Q: What surface does this minibinder cover on its target, a flavin reductase like domain-containing protein from Actinomycetota?

A: It lies across exposed strand backbone and a neighbouring hydrophobic patch, bordered by helices and loops rich in arginine. All structures and outcomes here are computed, and none has been confirmed by experiment.

Q: The target sequence is: MARHPVAVDSLAEPGALFRDAMSALASGVAVITARRADGRPAGLLATSIAAYSAAPASIMVSVAHASRSHPVLVEHAELFGVHLLARDQEEAARVFAGRSDDKYAELDWEWDGEVPRLAGVVSYLRCARSAVFDHYDHSVLIGDVLDGRHAGGEPLLWVRRRMDWRLSPEG

The starting binder, our first baseline, is: MRVYTKEELKAMSSSDLYRAIYELLQAYNPDVSASAMDIVIAFYYEDFAKANGDYDPFDPNDAEQLINFYMFLLREIEEDER

Backbone model:
């Protein structure tokens, strides 16, 4: 009876633990849009969208310093769009996850003033950049919600490294 | 950006292999936040799984799988950049 138990959690690397834990955290899938200095549309695929404050209505999102959209979102554009993707918009997520030179040619979108607006989303929020906080290799962007449209419908979900989920509430 | 050979990858832990995959894909997919990089990995893993004809779920802690996936990604990126 003299075996020394080995705690699995105490032997796991923080990186492995982090990856396993974060894969279990259910999220929506968002695209953050803005107008670049050269007038072309920019977009960023993100799962870090969260409510920040209710008064004023505001959201937060993390943006990597390495992202092409980082200088657009934190310095150049005063306004940006937040798009909560619908379940049938996995292809839009693939476009922004990919390497296409002209991602907007593959999408149904229009200018909403200076903000690119994607069609068919669950929710579109037009936001003003109100704060930026830098830490490590990311910035946290806070946006105040100015207006938008909530069309509803089934959201695109991301959990356990899959997005082919379907919501099914009990009752 | 650091690109590793297969022999270098064989000396790495699964966490280091995952980081190598992450850095490679982040460099080549500039419109994705860090929080969404697992989506990018999942989409590229689908292509890898299809190319191999067998289907095993992606496991970020399986070193052998990660090495094979990294080598696939290098080939895909080189073809895309031609």
């Amino acid at each position: 009876m003299a075996r020394h138990p080995v705690a699995v959690d105490s032997l796991a690397e923080p990186g492995a633990l982090f990856r396993d834990a974060m894969s279990a955290l259910a999220s929506g899938v968002a695209v953050i849009t803005a107008r670049r200095a050269d007038g072309r549309p920019a977009g960023l695929l993100a799962t870090s969208i969260a409510a920040y404050s209710a008064a004023p209505a505001s959201i937060m999102v993390s943006v990597a310093h390495a992202s092409r959209s980082h200088p657009v979102l934190v310095e150049h554009a005063e306004l940006f769009g937040v798009h909560l993707l619908a379940r049938d918009q996995e292809e839009a997520a693939r476009v922004f996850a990919g390497r296409s030179d002209d991602k907007y040619a593959e999408l149904d979108w229009e200018w909403d003033g200076e903000v690119p607006r994607l069609a068919g989303v669950v929710s579109y929020l037009r936001c003003a950049r109100s704060a930026v906080f830098d830490h490590y290799d990311h910035s946290v962007l806070i946006g105040d919600v100015l207006d938008g449209r909530h069309a509803g419908g089934e959201p695109l979900l991301w959990v356990r490294r899959r997005m082919d989920w379907r919501l099914s509430p009990e009752g | 950006m650091r690109v590793y050979t297969k022999e270098e990858l064989k000396a790495m832990s699964s966490s280091d292999l995952y980081r190598a995959i992450y850095e490679l894909l982040q460099a080549y997919n500039p419109d994705v936040s860090a929080s969404a990089m697992d989506i990018v990995i999942a989409f590229y893993y689908e292509d890898f799984a299809k190319a191999n004809g067998d289907y095993d779920p992606f496991d970020p802690n399986d070193a052998e799988q990660l090495i094979n996936f990294y080598m696939f990604l290098l080939r895909e990126i080189e073809e895309d950049e031609r």

The first mutant changes serine 14 to tyrosine, proline 30 to glutamine and isoleucine 39 to methionine. What happens?

A: Binder Ser14 has no steady contact, Pro30 meets target Ser67 and Arg68, and Ile39 nestles among target Val29, Leu45, Trp158 and Met163. Predicted affinity decreases. No reliable pose emerges, so the cause is unclear.

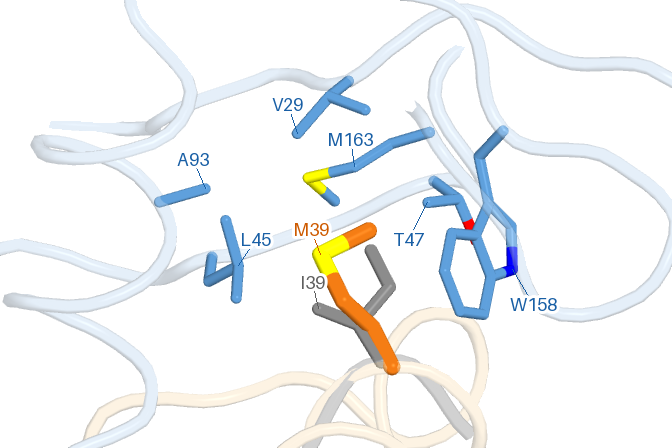
Isoleucine 39 to methionine near target Val29, Trp158 and Met163, with the old side chain gray, the new one orange and target residues blue. The close-ups each come from a single predicted structure, whose polar contacts are dashed; a bond that most other predictions lack is treated as absent in the text.

Q: What about isoleucine 39 to histidine with phenylalanine 43 to alanine?

A: Both sit on binder helix 3, where Phe43 extends Ile39's patch across target Glu90, Ala93, Arg94, Ala97 and Met163. The pair is predicted to weaken binding greatly. The binder's placement becomes uncertain, plausibly because a polar ring and a methyl group cover this patch poorly.

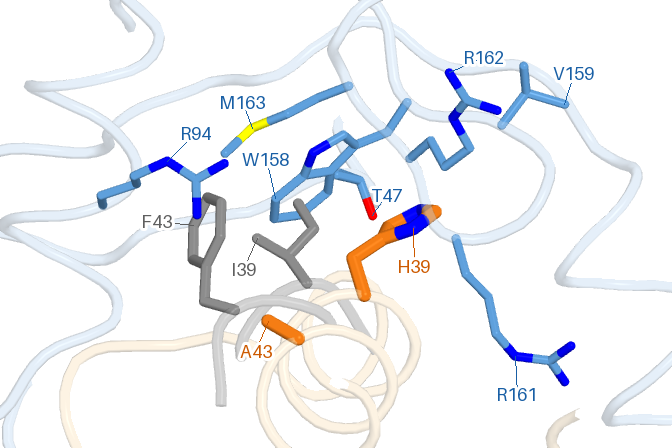
Isoleucine 39 to histidine and phenylalanine 43 to alanine, near target Arg94, Trp158 and Met163.

Q: And phenylalanine 43 to tyrosine with proline 60 to glutamine?

A: Binder Phe43 covers that patch, while Pro60, in a loop, rests on target Arg161. Predicted affinity is about unchanged. The tyrosine retains target Arg94, Ala97 and Met163, and the glutamine hydrogen-bonds to target Arg19 and Asp20. Another aromatic ring seems acceptable at 43.

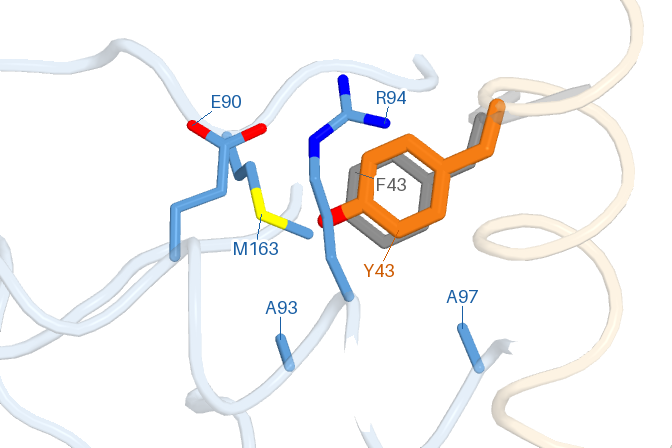
Phenylalanine 43 to tyrosine, near target Arg94, Ala97 and Met163.

Q: How do aspartate 31 to serine, alanine 42 to isoleucine and asparagine 61 to leucine fare?

A: Binder Asp31 pairs backbones with target Leu45 and forms salt bridges to Arg68 and Lys103. Ala42 touches target Trp158, and Asn61 grazes target Ala16, Arg19 and Asp20. Predicted affinity decreases sharply, with no dependable pose. Lost salt bridges or crowding at 42 could be responsible.

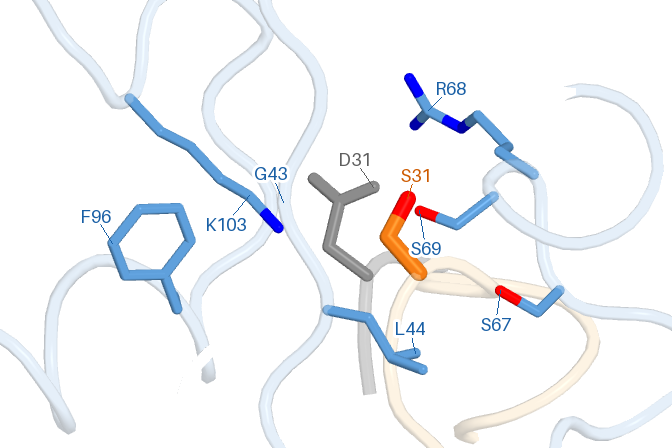
Aspartate 31 to serine, near target Arg68 and Lys103.

Q: What of tyrosine 18 to glutamate, aspartate 38 to phenylalanine and asparagine 61 to phenylalanine?

A: Binder Tyr18 leans on target Arg19, Asp38 touches target Trp158 and pairs with Arg161, and Asn61 is peripheral. This mutant is predicted to weaken binding. Its pose is unresolved, so contacts cannot single out a cause.

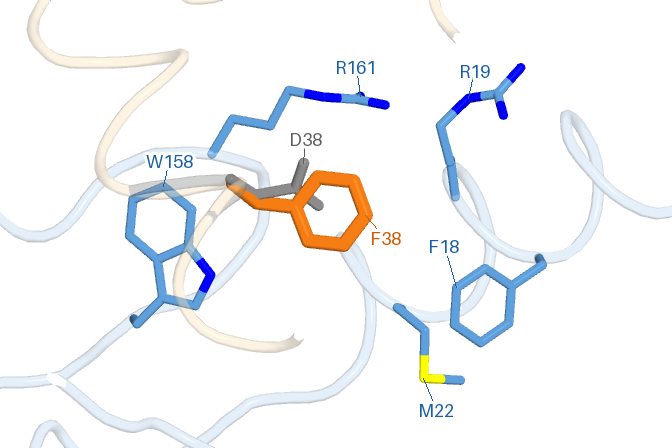
Aspartate 38 to phenylalanine, near target Trp158 and Arg161.

Q: And alanine 34 to serine with aspartate 38 to glutamate?

A: Binder Ala34 lies against target His138, and Asp38 against target Trp158 and Arg161. Predicted affinity holds roughly steady. The serine adds a hydrogen bond to His138 without evident benefit, and the glutamate preserves aspartate's contacts, probably because it keeps the charge.

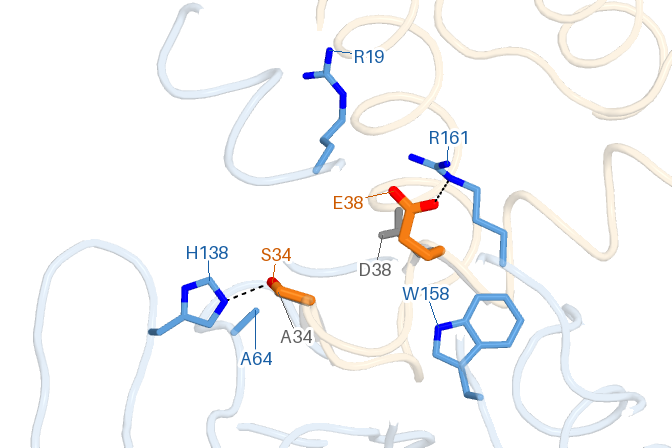
Aspartate 38 to glutamate and alanine 34 to serine, near target His138, Trp158 and Arg161.

Q: What follows from phenylalanine 43 to threonine and phenylalanine 58 to glutamine?

A: Binder Phe43 lies on the target helix carrying Arg94, and Phe58 on target Arg161. Predicted affinity decreases greatly. The binder cannot be placed reliably, perhaps because smaller polar groups cannot replace the rings' broad packing surfaces.

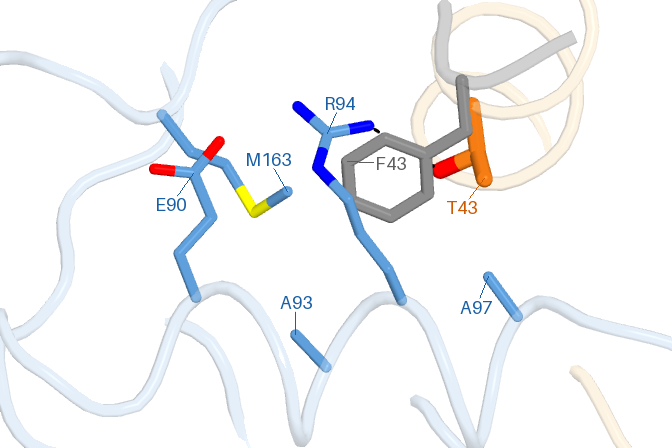
Phenylalanine 43 to threonine, near target Ala93, Arg94 and Ala97.

Q: And valine 40 to alanine with phenylalanine 58 to valine?

A: Binder Val40 touches target Ala97, and Phe58 target Arg161. Predicted binding stays about level. Both contacts fade and binder Asp38 loses its salt bridge, while binder Asn29 gains hydrogen bonds to the target backbone at Ala97 and Gly98. The lost contacts may be dispensable, or compensated.

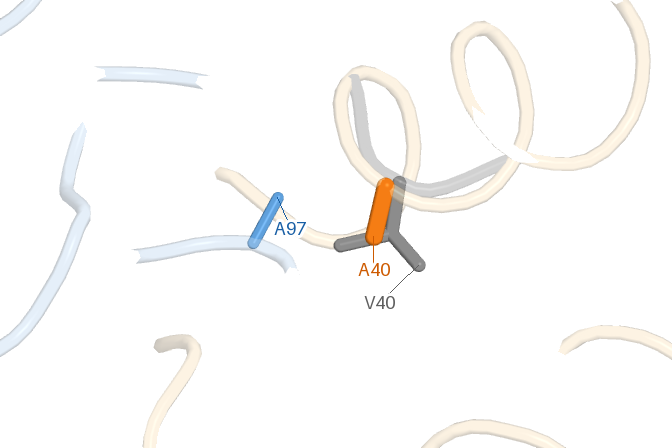
Valine 40 to alanine, beside target Ala97.

Q: What about serine 15 to valine, proline 30 to glutamine and aspartate 38 to methionine?

A: Binder Ser15 hydrogen-bonds to target Glu13 and Arg19, Pro30's backbone to target Ser67 and Arg68, and Asp38 pairs with target Arg161. Together, the substitutions are predicted to weaken binding markedly. No trustworthy pose results, though removing polar partners from a charged surface is a plausible cause.

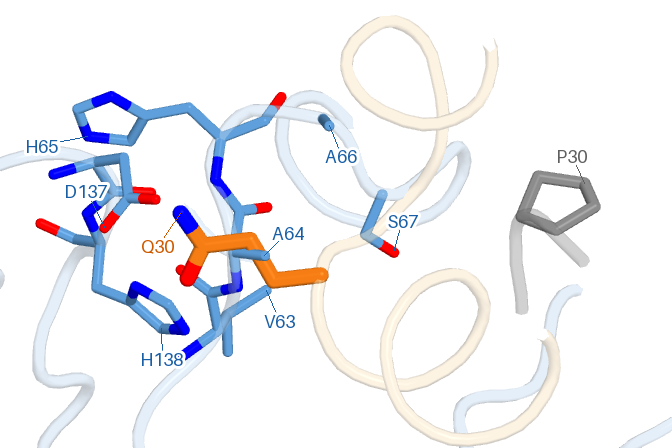
Proline 30 to glutamine, overlaid on the baseline pose near target Ala66 and Ser67.

Q: And aspartate 38 to alanine, phenylalanine 43 to methionine and glutamate 46 to phenylalanine?

A: Binder Asp38 and Glu46 pair with target Arg161 and Arg94 respectively, flanking Phe43's patch. Predicted affinity decreases steeply, and the pose is uncertain. Helix 3 may suffer from losing the acids, the ring at 43, or both.

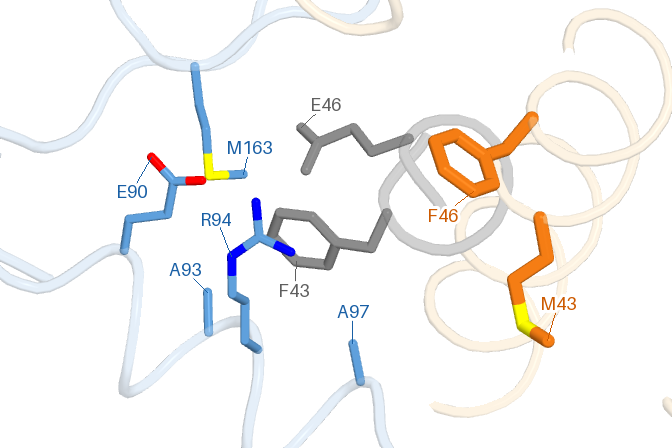
Phenylalanine 43 to methionine and glutamate 46 to phenylalanine, overlaid on the baseline pose near target Glu90 and Arg94.

Q: How about tyrosine 28 to phenylalanine, proline 30 to leucine and tyrosine 44 to arginine?

A: Binder Tyr28 contacts target Arg99, Pro30 meets target Ser67 and Arg68, and Tyr44 brushes target Ala97 and Arg99. Predicted affinity hardly moves. The phenylalanine stays against Arg99, the leucine only skims the target, and the arginine finds no steady partner. Proline therefore seems unnecessary at 30.

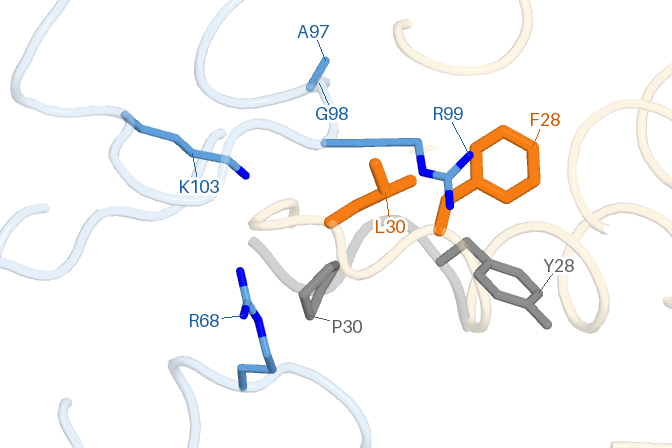
Proline 30 to leucine and tyrosine 28 to phenylalanine, near target Arg68 and Arg99.

Q: And serine 33 to aspartate with phenylalanine 43 to tryptophan?

A: Binder Ser33, in the loop before helix 3, follows the target strand from Leu44 to Ala46, while Phe43 covers its patch. This mutant is predicted to strengthen binding greatly and becomes the baseline. Asp33 keeps the backbone pairing with target Leu45 and adds hydrogen bonds to target Ser67 and the Ala64 backbone. Trp43 keeps the packing and hydrogen-bonds to target Glu90, presumably through its ring NH. Either substitution could supply the gain.

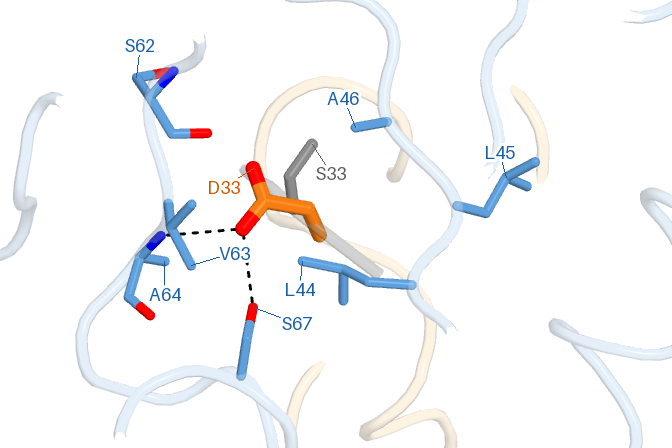
Serine 33 to aspartate, near target Leu45, Ala64 and Ser67.

Q: From that baseline, what do tyrosine 28 to aspartate, valine 32 to isoleucine and aspartate 33 to tyrosine do?

A: Binder Tyr28 meets target Arg99, Val32 touches target Leu45 and Ala97, and Asp33 bonds to target Leu45, Ala64 and Ser67. Predicted affinity decreases sharply. Asp28 gains a salt bridge to Arg99, but Ile32 leaves Leu45, and Tyr33 trades aspartate's bonds for wider packing and a bond to target Ser48. Binder positions 31 and 33 both lose their backbone pairing, suggesting that added bulk displaces the loop.

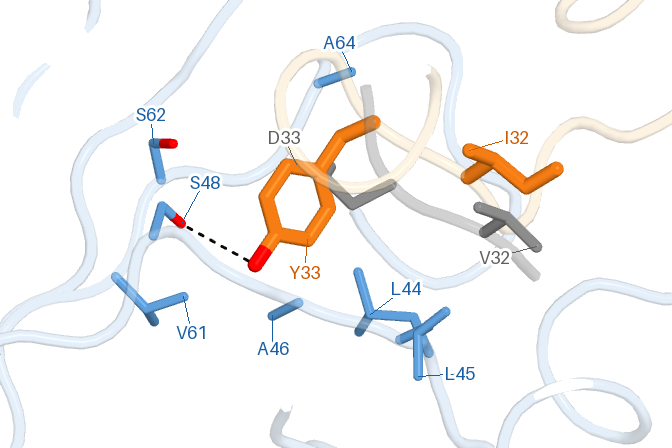
Aspartate 33 to tyrosine and valine 32 to isoleucine, near target Leu45, Ser48 and Ala64.

Q: And aspartate 33 to asparagine, glutamate 46 to tryptophan and proline 60 to valine?

A: In this baseline, binder Asp33 has those same bonds, Glu46 only grazes target Arg94, and Pro60's backbone bonds to target Arg19. The mutant is predicted to weaken binding. Asn33 bonds to the target backbone at Leu45, Ser62 and Ala64 but loses Ser67. Trp46 skims target Arg162, and Val60 rests on target Arg161. A carboxylate may suit 33 better than an amide, although the other substitutions could contribute.

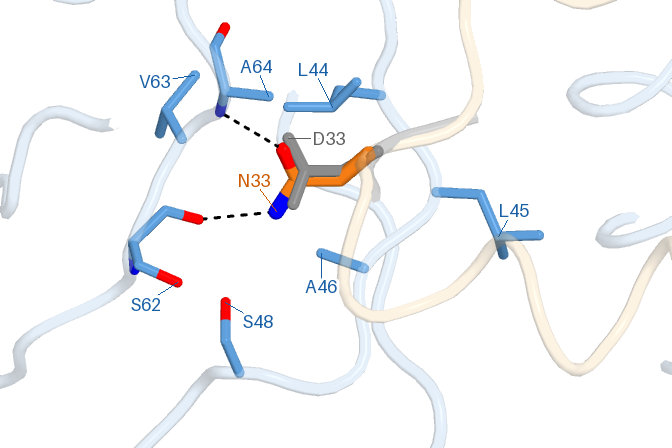
Aspartate 33 to asparagine, near target Leu45, Ser62 and Ala64.

Q: What about serine 15 to glutamine, valine 32 to methionine and aspartate 38 to isoleucine?

A: Binder Ser15 bonds to target Glu13 and Arg19, Val32 sits against target Leu45 and Ala97, and Asp38 pairs with target Arg161. Predicted affinity decreases greatly. Without a credible pose, crowding at 32 and lost charge at 38 remain guesses.

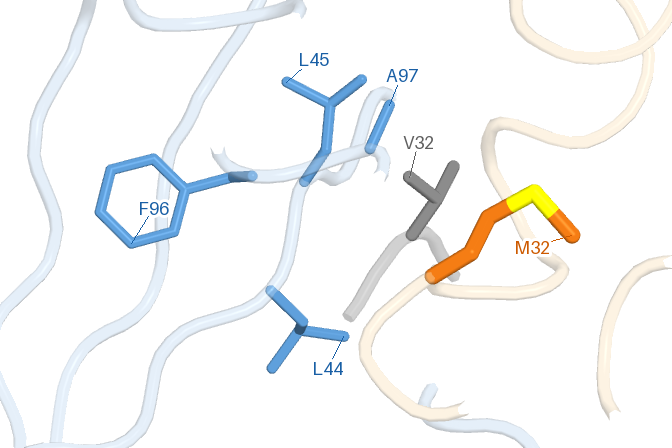
Valine 32 to methionine, near target Leu45, Phe96 and Ala97.

Q: And serine 15 to aspartate, tyrosine 28 to asparagine and asparagine 29 to histidine?

A: Binder Ser15 meets target Glu13 and Arg19, Tyr28 lies on target Arg99, and Asn29 brushes target Ala97. Predicted affinity increases, making this the baseline. Asp15 forms a salt bridge with Arg19, despite Glu13's nearby negative charge. Asn28 hydrogen-bonds to Arg99, while His29 rests against it and bonds to Ala97's backbone. Binder Glu81 also pairs with Arg99. Better partners for these target arginines probably explain the shared gain.

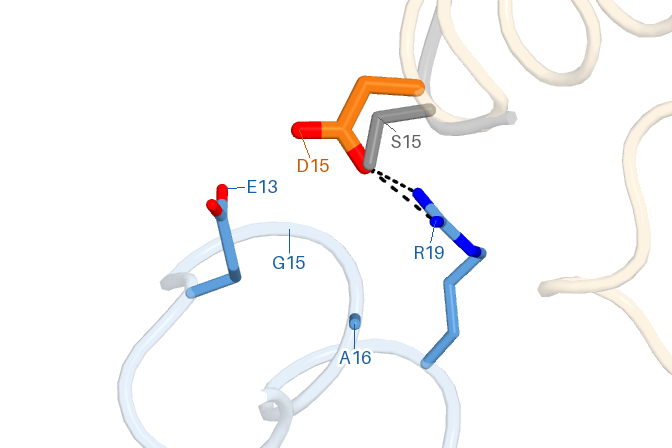
Serine 15 to aspartate, near target Glu13 and Arg19.

Q: Which design is best overall?

A: This baseline, carrying Asp15, Asn28, His29, Asp33 and Trp43, is predicted to bind far more strongly than the start, with a confidently modelled interface. Its sequence is: MRVYTKEELKAMSSDDLYRAIYELLQANHPDVDASAMDIVIAWYYEDFAKANGDYDPFDPNDAEQLINFYMFLLREIEEDER

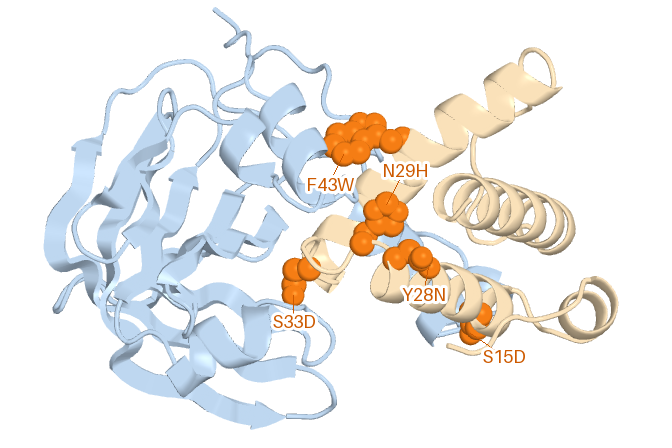
The final complex, with the target pale blue, the binder pale orange and side chains that differ from the start as orange spheres.

Q: What does this target want from a binder?

A: The predictions favor a loop paired with target Leu45's backbone: binder Asp31 facing target Arg68 and Lys103, a compact valine at 32, and aspartate at 33 to accept hydrogen bonds. On helix 3, they favor hydrophobic isoleucine at 39 and an aromatic ring at 43, tryptophan in the best design. Around the rim, they favor acids at binder positions 15 and 38 for target Arg19 and Arg161, and polar partners at 28 and 29 for target Arg99.

Every mutant combines substitutions, so these preferences are inferences. With that caution, the predictions argue against enlarging 32, putting a bulky ring at 33, making 38 nonpolar, or giving up the acid at 31 or the aromatic at 43.